Target, a pentapeptide repeat-containing protein from Cyanophyceae: MVWRITTDELLERYKAGERNFNGIELIRIVGEMGERDGVDGQITGLEGGDLRSINLRGANLEKVDLSGADLTGADLFGAYLDEAGLRETILRDANLFSANLSNADLTGADLTKANMCHVKAVGATFIGAKIGYLQRADLAHADFRDSNVNGEGLCRKFNVIWHTTMPDGTIKEGPYCVW

Starting design, a 66-residue minibinder: SIEEIKEKIKKLEDFLEELDKNYAEVLPKMIQKNLPPKIFVESYFHQRQILVDSIEKLKRELKAAQ

A model of the two together, with the target as the first chain:
């Protein structure tokens, strides 16, 4: 059984002191005055929100717009963030181990000291991002232009490299996965 | 050269062994702690397939060079 809640309910419970939302599925209210205005049907309401130290382990956050939100210290272990909007999101010290970031937009995100090991980041955008600990990740088609990660290190540590854009803008064709 | 191809194969086989060892160590710990393993498992098999394919390609090149 999956706990399905709205973004409004999540924020209300968080403000009331709740931190454990593991395994939830965020939904939008259908039939209300137009939900807006996420690009391509994103789930809105969390933009710029304070979500520090929230437990979202294994949560379904597909297509959620978290742009500008503060997720410092959040636990996102194994979370589904496919196609999520994470522009300018603060993810310092967050646990993203084995999270799915495929096609997510992390442009300008601050992932300093975040655990990004084993993430699936196929097609994700990290343009201008501050990158955390990244090993054994799937980086096929990911874009790291202008990010602070070391390009040589990115191409090692068992990261999958396949049409991956490096911080300097060059593209590594791959596929390869080496230490 | 033939020797360079052999060396690359050995290096990739060592990488594959290390990948398998890491998987065997981490997965039981995730299960014990009731942590969601799906993406970790998918990532492992994807990484593994790339290594296997690279090894097979080099072995075919070695055979053709002999």
């Amino acid at each position: 059984m999956v706990w399905r809640i709205t973004t409004d309910e999540l924020l209300e419970r968080y403000k009331a002191g709740e931190r454990n939302f593991n395994g939830i599925e965020l939904i939008r209210i259908v039939g209300e005055m137009g939900e807006r205005d996420g690009v391509d049907g994103q789930i809105t309401g969390l933009e710029g929100g304070d979500l520090r130290s929230i437990n979202l382990r294994g949560a379904n956050l597909e297509k959620v717009d978290l742009s500008g939100a503060d997720l410092t210290g959040a636990d996102l272990f194994g979370a589904y963030l496919d196609e999520a909007g994470l522009r300018e999101t603060i993810l310092r010290d967050a646990n993203l181990f084995s999270a799915n970031l495929s096609n997510a937009d992390l442009t300008g995100a601050d992932l300093t000291k975040a655990n990004m090991c084993h993430v699936k980041a196929v097609g994700a955008t990290f343009i201008g991002a501050k990158i955390g600990y990244l090993q054994r990740a799937d980086l096929a088609h990911a874009d790291f232009r202008d990010s602070n990660v070391n390009g040589e290190g990115l191409c090692r540590k068992f990261n999958v490299i396949w049409h991956t854009t490096m911080p300097d803008g060059t593209i590594k064709e791959g596929p390869y996965c080496v230490w | 050269s033939i020797e360079e191809i052999k060396e690359k194969i050995k290096k990739l086989e060592d990488f594959l062994e290390e990948l398998d060892k890491n998987y065997a160590e981490v997965l039981p710990k995730m299960i014990q702690k009731n942590l969601p393993p799906k993406i970790f498992v998918e990532s492992y098999f994807h990484q593994r397939q790339i290594l296997v394919d690279s090894i097979e390609k080099l072995k075919r090149e070695l055979k053709a060079a002999q």

The site is made of target loops. One end presents the aromatic rings of Phe77, Tyr80 and Phe97, with Arg57 nearby. His118, Arg136 and Asp138 form a polar middle, and Phe158, Val160, Pro175 and Tyr176 offer a largely nonpolar surface beyond it. The binder meets the site with two helices and their connecting loop.

None of these binders has been made or assayed, so every structure and every effect on binding is a prediction. Each candidate is built from the reference, the best design so far, and compared with it. We begin with the starting design in that role.

The first candidate, I39Q, is predicted to destabilize the complex. In the reference, Ile39 of binder helix 2 rests against the target's Gly78, Tyr80, Ser98, Ala99 and Asn100. With glutamine there, the binder cannot be placed with confidence. A compact, branched hydrocarbon probably suits this surface better than a flexible amide, which needs hydrogen-bond partners to pay for shedding its water. Ile39 stays.

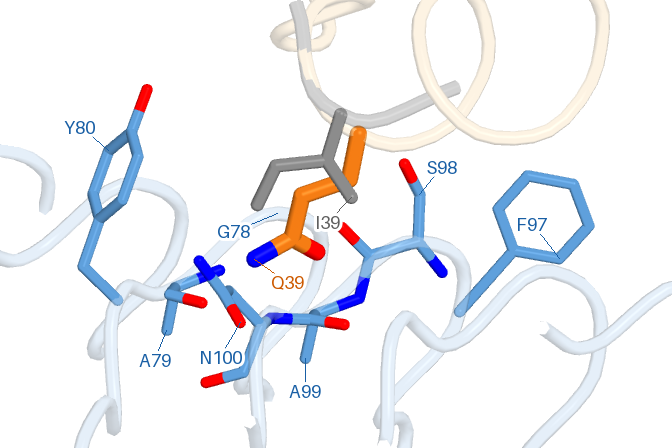
I39Q, overlaid on the reference pose near target Gly78, Tyr80 and Ser98 to Asn100, with the old side chain gray, the new one orange and target residues blue. Each close-up shows one of several predicted models, with close polar atoms joined by dashes; some don't hold up in repeat predictions, and the text doesn't count them.

M30L is a poorer predicted binder. Met30, in binder helix 1, lies against the ring of target Phe77, and the leucine version yields no reliable binding geometry. Both residues are hydrophobic, so shape is the likelier issue: unbranched methionine can bend along an aromatic ring in ways that leucine cannot. The reference keeps its methionine.

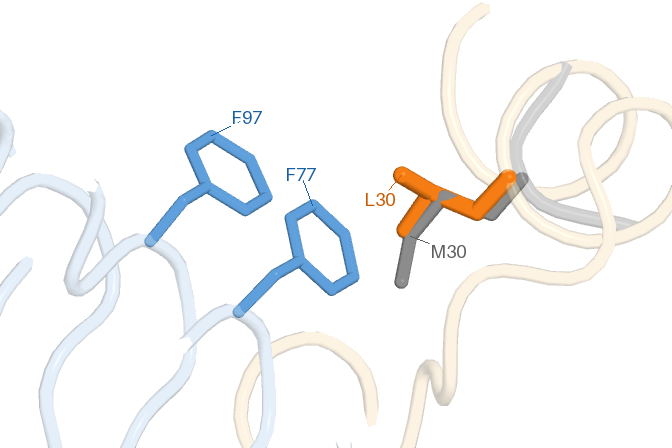
M30L, superimposed on the reference pose beside target Phe77 and Phe97.

E18W/M30V/L35I comes out behind in the prediction, and we discard it. In the reference, Glu18 of helix 1 touches target Phe158, Met30 touches Phe77, and Leu35 in the binder loop lies against Arg57 and Phe77. The candidate's position on the target is uncertain. Valine again puts a branched residue in place of methionine, but the bulky tryptophan or the reshaped loop residue could also be responsible.

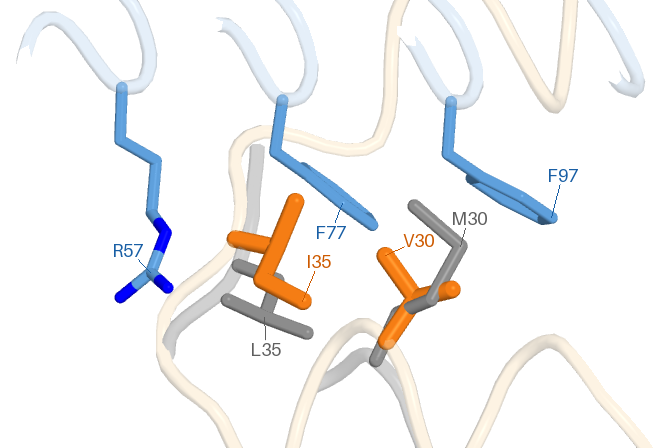
L35I and M30V, overlaid on the reference pose with target Arg57, Phe77 and Phe97.

N22H is predicted to stabilize the complex by a wide margin. Asn22 in helix 1 only leans on target Arg136, whereas histidine keeps that contact and also packs against and hydrogen bonds to His118. Its ring can both donate and accept hydrogen bonds, which suits this polar region.

The effect spreads along the binder. Lys11 now meets target Tyr176, and Leu12 meets Pro175 and Tyr176. Meanwhile binder Phe15 leaves Val178, Ile39 leaves Ser98, and Gln47 loses its hydrogen bond to the Arg136 backbone. The gain may therefore reflect a reseating of the binder as well as the new bond. This candidate becomes the reference.

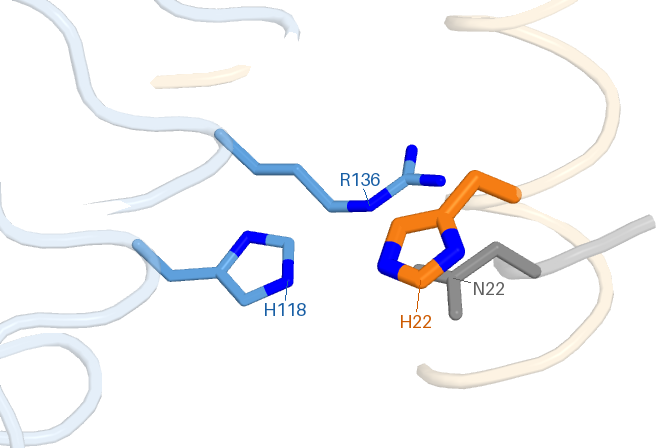
N22H, with target His118 and Arg136.

For F15I/H46F/Q47M, the computed effect is strongly unfavorable. Phe15 in helix 1 of the reference covers target Phe158, Val160 and Tyr176. In helix 2, His46 hydrogen bonds to Asp138, and Gln47 lies against Asp138 and Val160. No dependable arrangement emerges for the candidate, which is dropped. It trims an aromatic side chain and surrounds a target carboxylate with nonpolar groups, either of which could be costly.

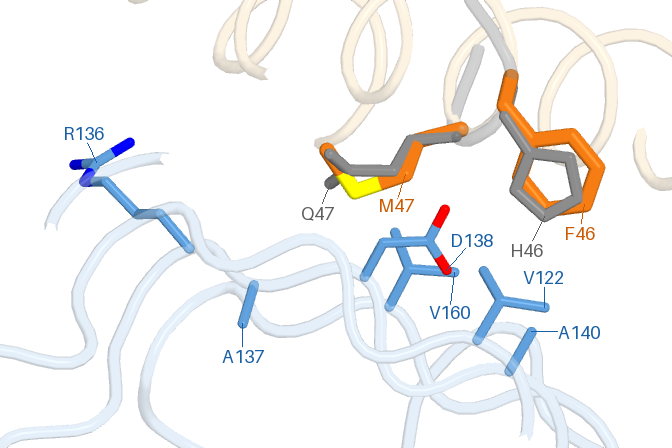
Q47M and H46F, laid over the reference pose near target Arg136, Asp138 and Val160.

F15I/L35M/Q47K falls far behind in the prediction, with no well-defined docking position. Isoleucine again replaces the ring that spans target Phe158, Val160 and Tyr176. Methionine takes over from leucine beside Arg57 and Phe77, and lysine brings a positive charge next to Asp138. We cannot divide the loss among the three, and none is kept.

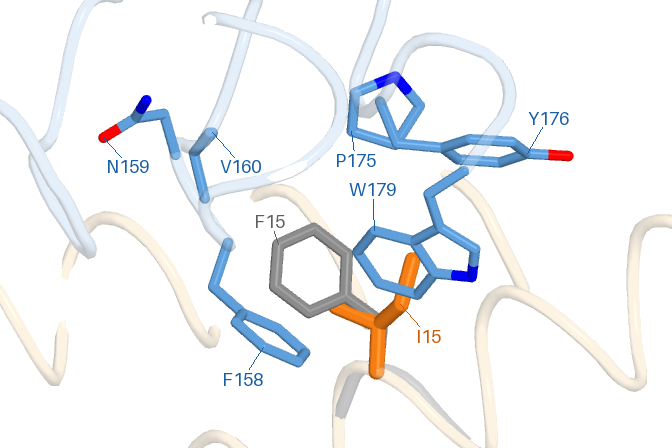
F15I, overlaid on the reference pose among target Phe158, Val160, Pro175 and Tyr176.

Q47K on its own is a much poorer predicted binder. We might expect lysine to suit the spot where binder Gln47 touches the acidic target Asp138 and Val160, yet the model cannot settle on a bound arrangement. The contacts do not explain why. A nearby opposite charge is evidently no guarantee of a gain, and the reference is unchanged.

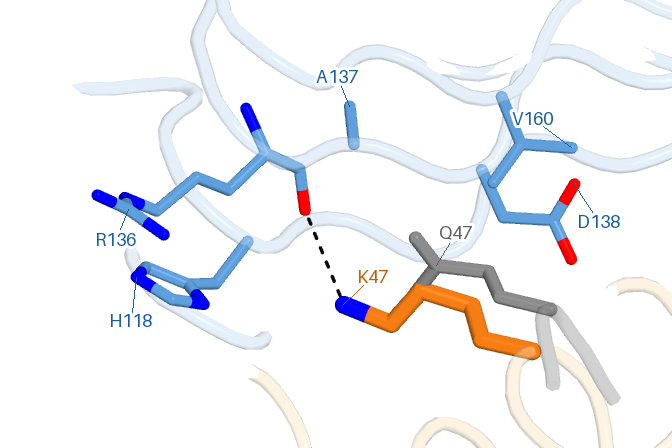
Q47K, with target Arg136, Asp138 and Val160.

L35E/F45E/Q47K comes out ahead in the prediction. Binder Glu35 keeps leucine's contact with target Phe77 and forms a salt bridge with Arg57, so its carbon stem and charged tip each have a partner. Lys47 still lies against Asp138 and Val160, and now hydrogen bonds to the Arg136 backbone. Position 45 in helix 2 has no lasting target contact before or after. Farther along, the binder's Lys57 gains a salt bridge with target Glu173.

The same Q47K that is computed to be harmful alone thus belongs to a favorable combination, so its effect appears to depend on context. The Arg57 salt bridge is a plausible contributor, though no candidate isolates it. All three mutations pass into the new reference.

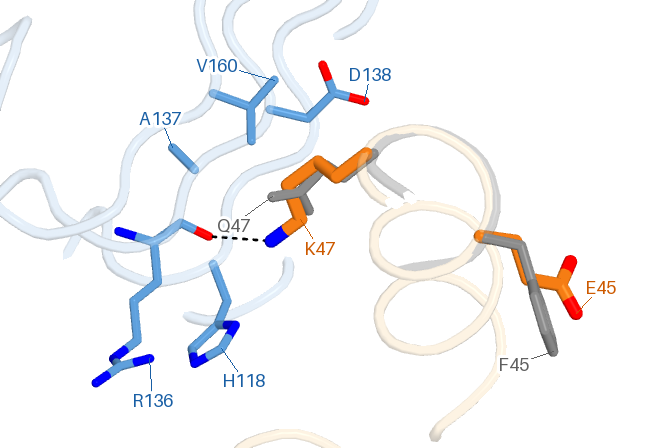
Q47K and F45E, shown with target Arg136, Asp138 and Val160.

S1N/H22N/P37H is a better predicted binder and becomes the reference. Binder positions 1 and 37, both in loops, make no persistent contact with the target in either form. Position 22 returns to asparagine, which now makes the His118 hydrogen bond while still touching Arg136. Histidine is therefore not required for that bond in this background.

Elsewhere, binder Met30 gains contact with target Phe97, Pro36 with Gly58, and Phe40 with Ser98. Replacing a proline may let the loop settle differently, but we cannot credit any one mutation.

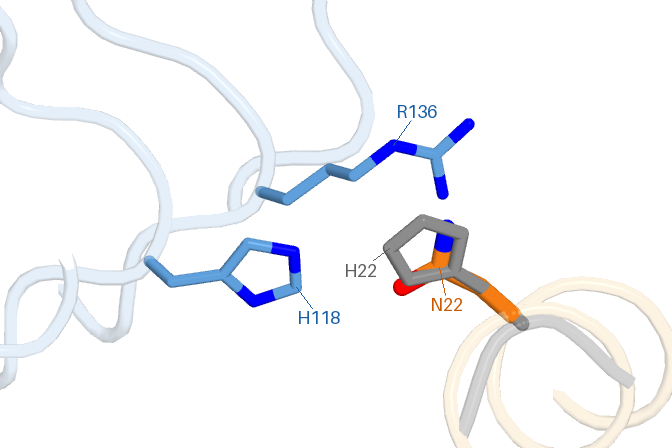
H22N, with target His118 and Arg136.

L12F/E35A/H46Q is predicted to destabilize the complex severely, and its placement is unreliable. Alanine cannot form binder Glu35's salt bridge with target Arg57. Phenylalanine adds bulk where Leu12 in helix 1 fits against Pro175 and Tyr176, and glutamine alters the group that hydrogen bonds to Asp138. With both ends and the middle of the interface changed, the cause remains open. The reference stands.

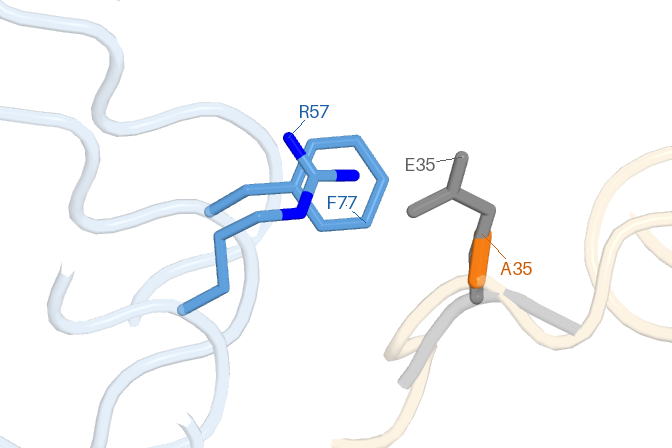
E35A, superimposed on the reference pose beside target Arg57 and Phe77.

L12T/E18I/E35D is computed to be highly unfavorable. The smaller, more polar Thr12 loses leucine's hold on target Pro175 and Tyr176. Ile18 still touches Phe158 but cannot make the salt bridge that Glu18 forms with Arg136 in the reference. Asp35 preserves both the Arg57 salt bridge and the Phe77 contact.

Binder Ile39 also slips off Gly78, while His46 gains packing with Asp138 and Ile50 with Pro175. The losses on helix 1 are the most visible explanation, though not an isolated one. Nothing is carried forward.

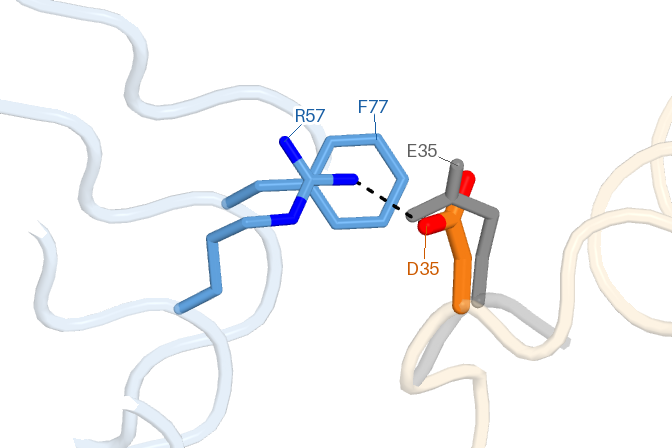
E35D, with target Arg57 and Phe77.

F40Q/E42W/L51V, all in helix 2, is a far poorer predicted binder and is set aside. In the reference, Phe40 packs against target Ser98 and His118 and makes a backbone hydrogen bond to Ser98. Glu42 only grazes Lys120, and Leu51 rests on Pro175. The candidate has no trustworthy bound geometry. Glutamine retains the backbone groups but lacks the broad ring that may hold them in place, while the added tryptophan and shorter valine could also disturb the fit.

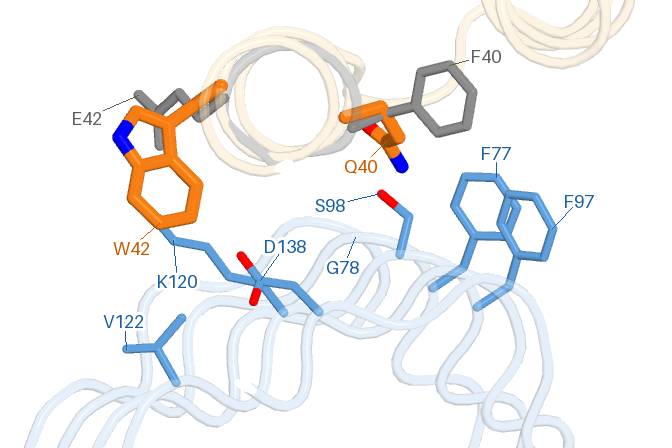
F40Q and E42W, overlaid on the reference pose near target Phe97, Ser98 and Lys120.

K11R/N22D/P36F leaves predicted binding about the same. Binder Arg11 touches target Tyr176 as lysine does. Asp22 keeps the His118 hydrogen bond and adds a salt bridge with Arg136. In the loop, Phe36 retains Gly58 and reaches Arg57 but gives up proline's contacts with Phe77 and Gly78, and binder Met30 loses Phe97. Gains and losses may cancel, or each may be small. We keep the existing reference.

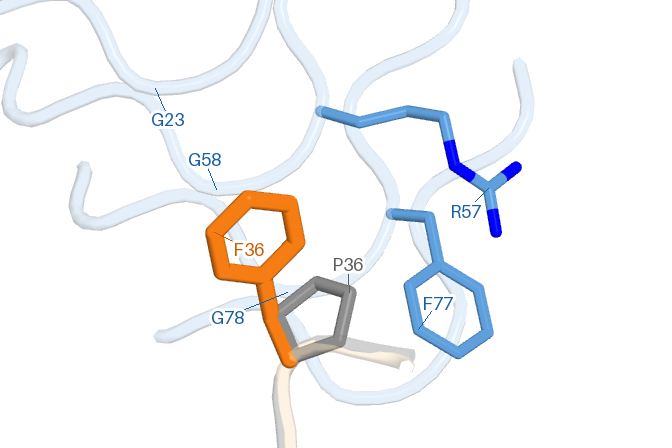
P36F, with target Arg57, Gly58, Phe77 and Gly78.

I39W is predicted to destabilize the complex greatly. Binder Ile39 now nestles among target Gly78, Tyr80, Ala99, Asn100 and Lys120, and tryptophan leaves the mode of binding unresolved. Its double ring is probably too large for the space. Together with I39Q, this suggests that the position needs both nonpolar character and modest size, so isoleucine remains.

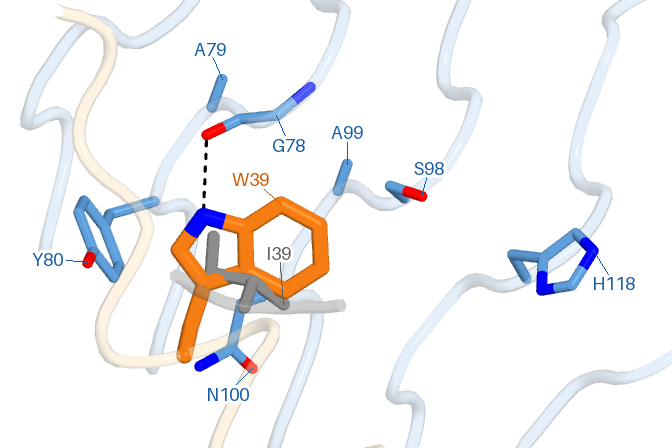
I39W, with target Gly78, Tyr80 and Ser98 to Asn100.

With K8T/E35K/K47F, the prediction puts the candidate well behind, and no convincing complex emerges. Lys8 in helix 1 of the reference only brushes target Tyr176, so the other mutations are likelier causes. Lys35 would face Arg57 with a like charge, and the Phe47 side chain cannot hydrogen bond to the Arg136 backbone or complement Asp138. None of these is adopted.

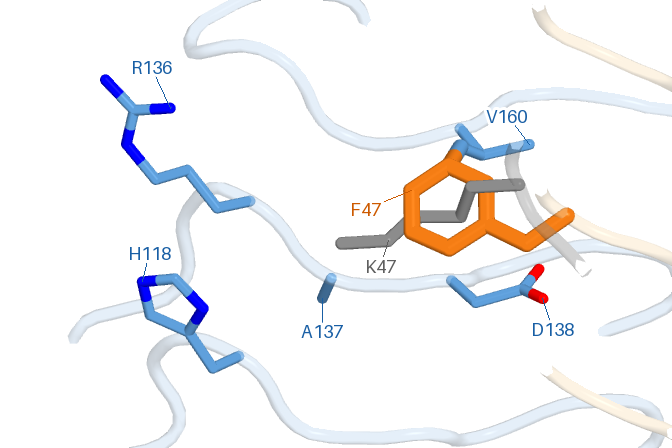
K47F, with target Arg136, Asp138 and Val160.

F40N/I50V/S54Y is also computed to be strongly unfavorable, with no secure position on the target. Asparagine removes the binder ring that lies on target Ser98 and His118. Later in helix 2, valine shortens the side chain touching Val160 and Trp162, and tyrosine may crowd Pro175 where the small Ser54 fits. Both candidates that make position 40 polar fare badly, although each carries other mutations. The reference is retained.

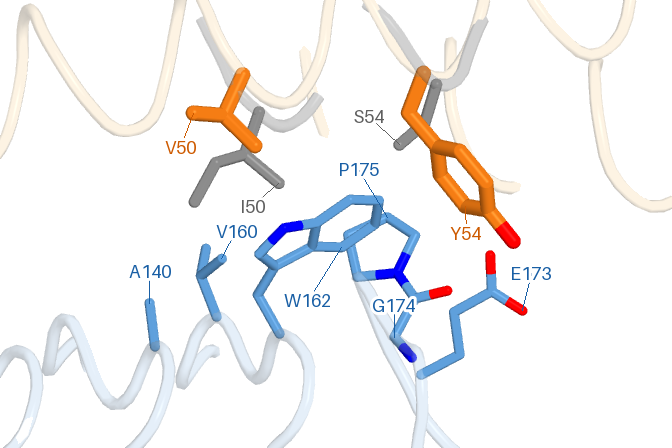
I50V and S54Y, laid over the reference pose near target Val160, Trp162 and Pro175.

The best design overall is the one obtained with S1N/H22N/P37H: NIEEIKEKIKKLEDFLEELDKNYAEVLPKMIQKNEPHKIFVESYEHKRQILVDSIEKLKRELKAAQ

It differs from the start by S1N/L35E/P37H/F45E/Q47K, position 22 having returned to asparagine. It is a far better predicted binder than the starting design, and its interface is modelled with confidence.

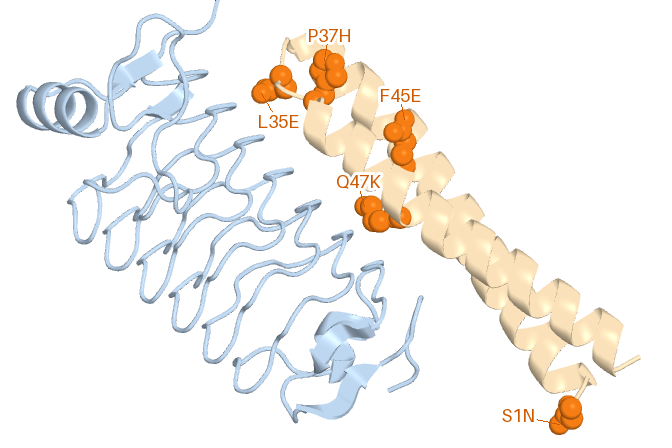
The whole final complex, with the target pale blue, the binder pale orange and the side chains that differ from the start as orange spheres.

At the aromatic end of this target, the predictions favor closely fitted hydrophobic side chains. The clearest cases, backed by single mutations, are binder Ile39 beside Tyr80 and flexible Met30 against Phe77 and Phe97. Evidence from combined mutations also supports an aromatic ring at binder position 40 and an acidic residue at 35, facing target Arg57.

In the polar middle, they favor hydrogen-bonding or charged partners: binder Glu18 for Arg136, His46 for Asp138, and a polar residue at 22 for His118. Lys47 reaches the Arg136 backbone, but is favored only in combination with L35E/F45E. At the far end, the preferred design covers the target's Phe158, Val160, Trp162, Pro175 and Tyr176 mainly with Leu12, Phe15, Ile50 and Leu51, with the small Ser54 alongside.

The predictions argue against glutamine or tryptophan at binder position 39 and branched residues at 30. Less directly, they disfavor a positive charge facing target Arg57, nonpolar replacements around Asp138, and shrinking the binder's hydrophobic anchors.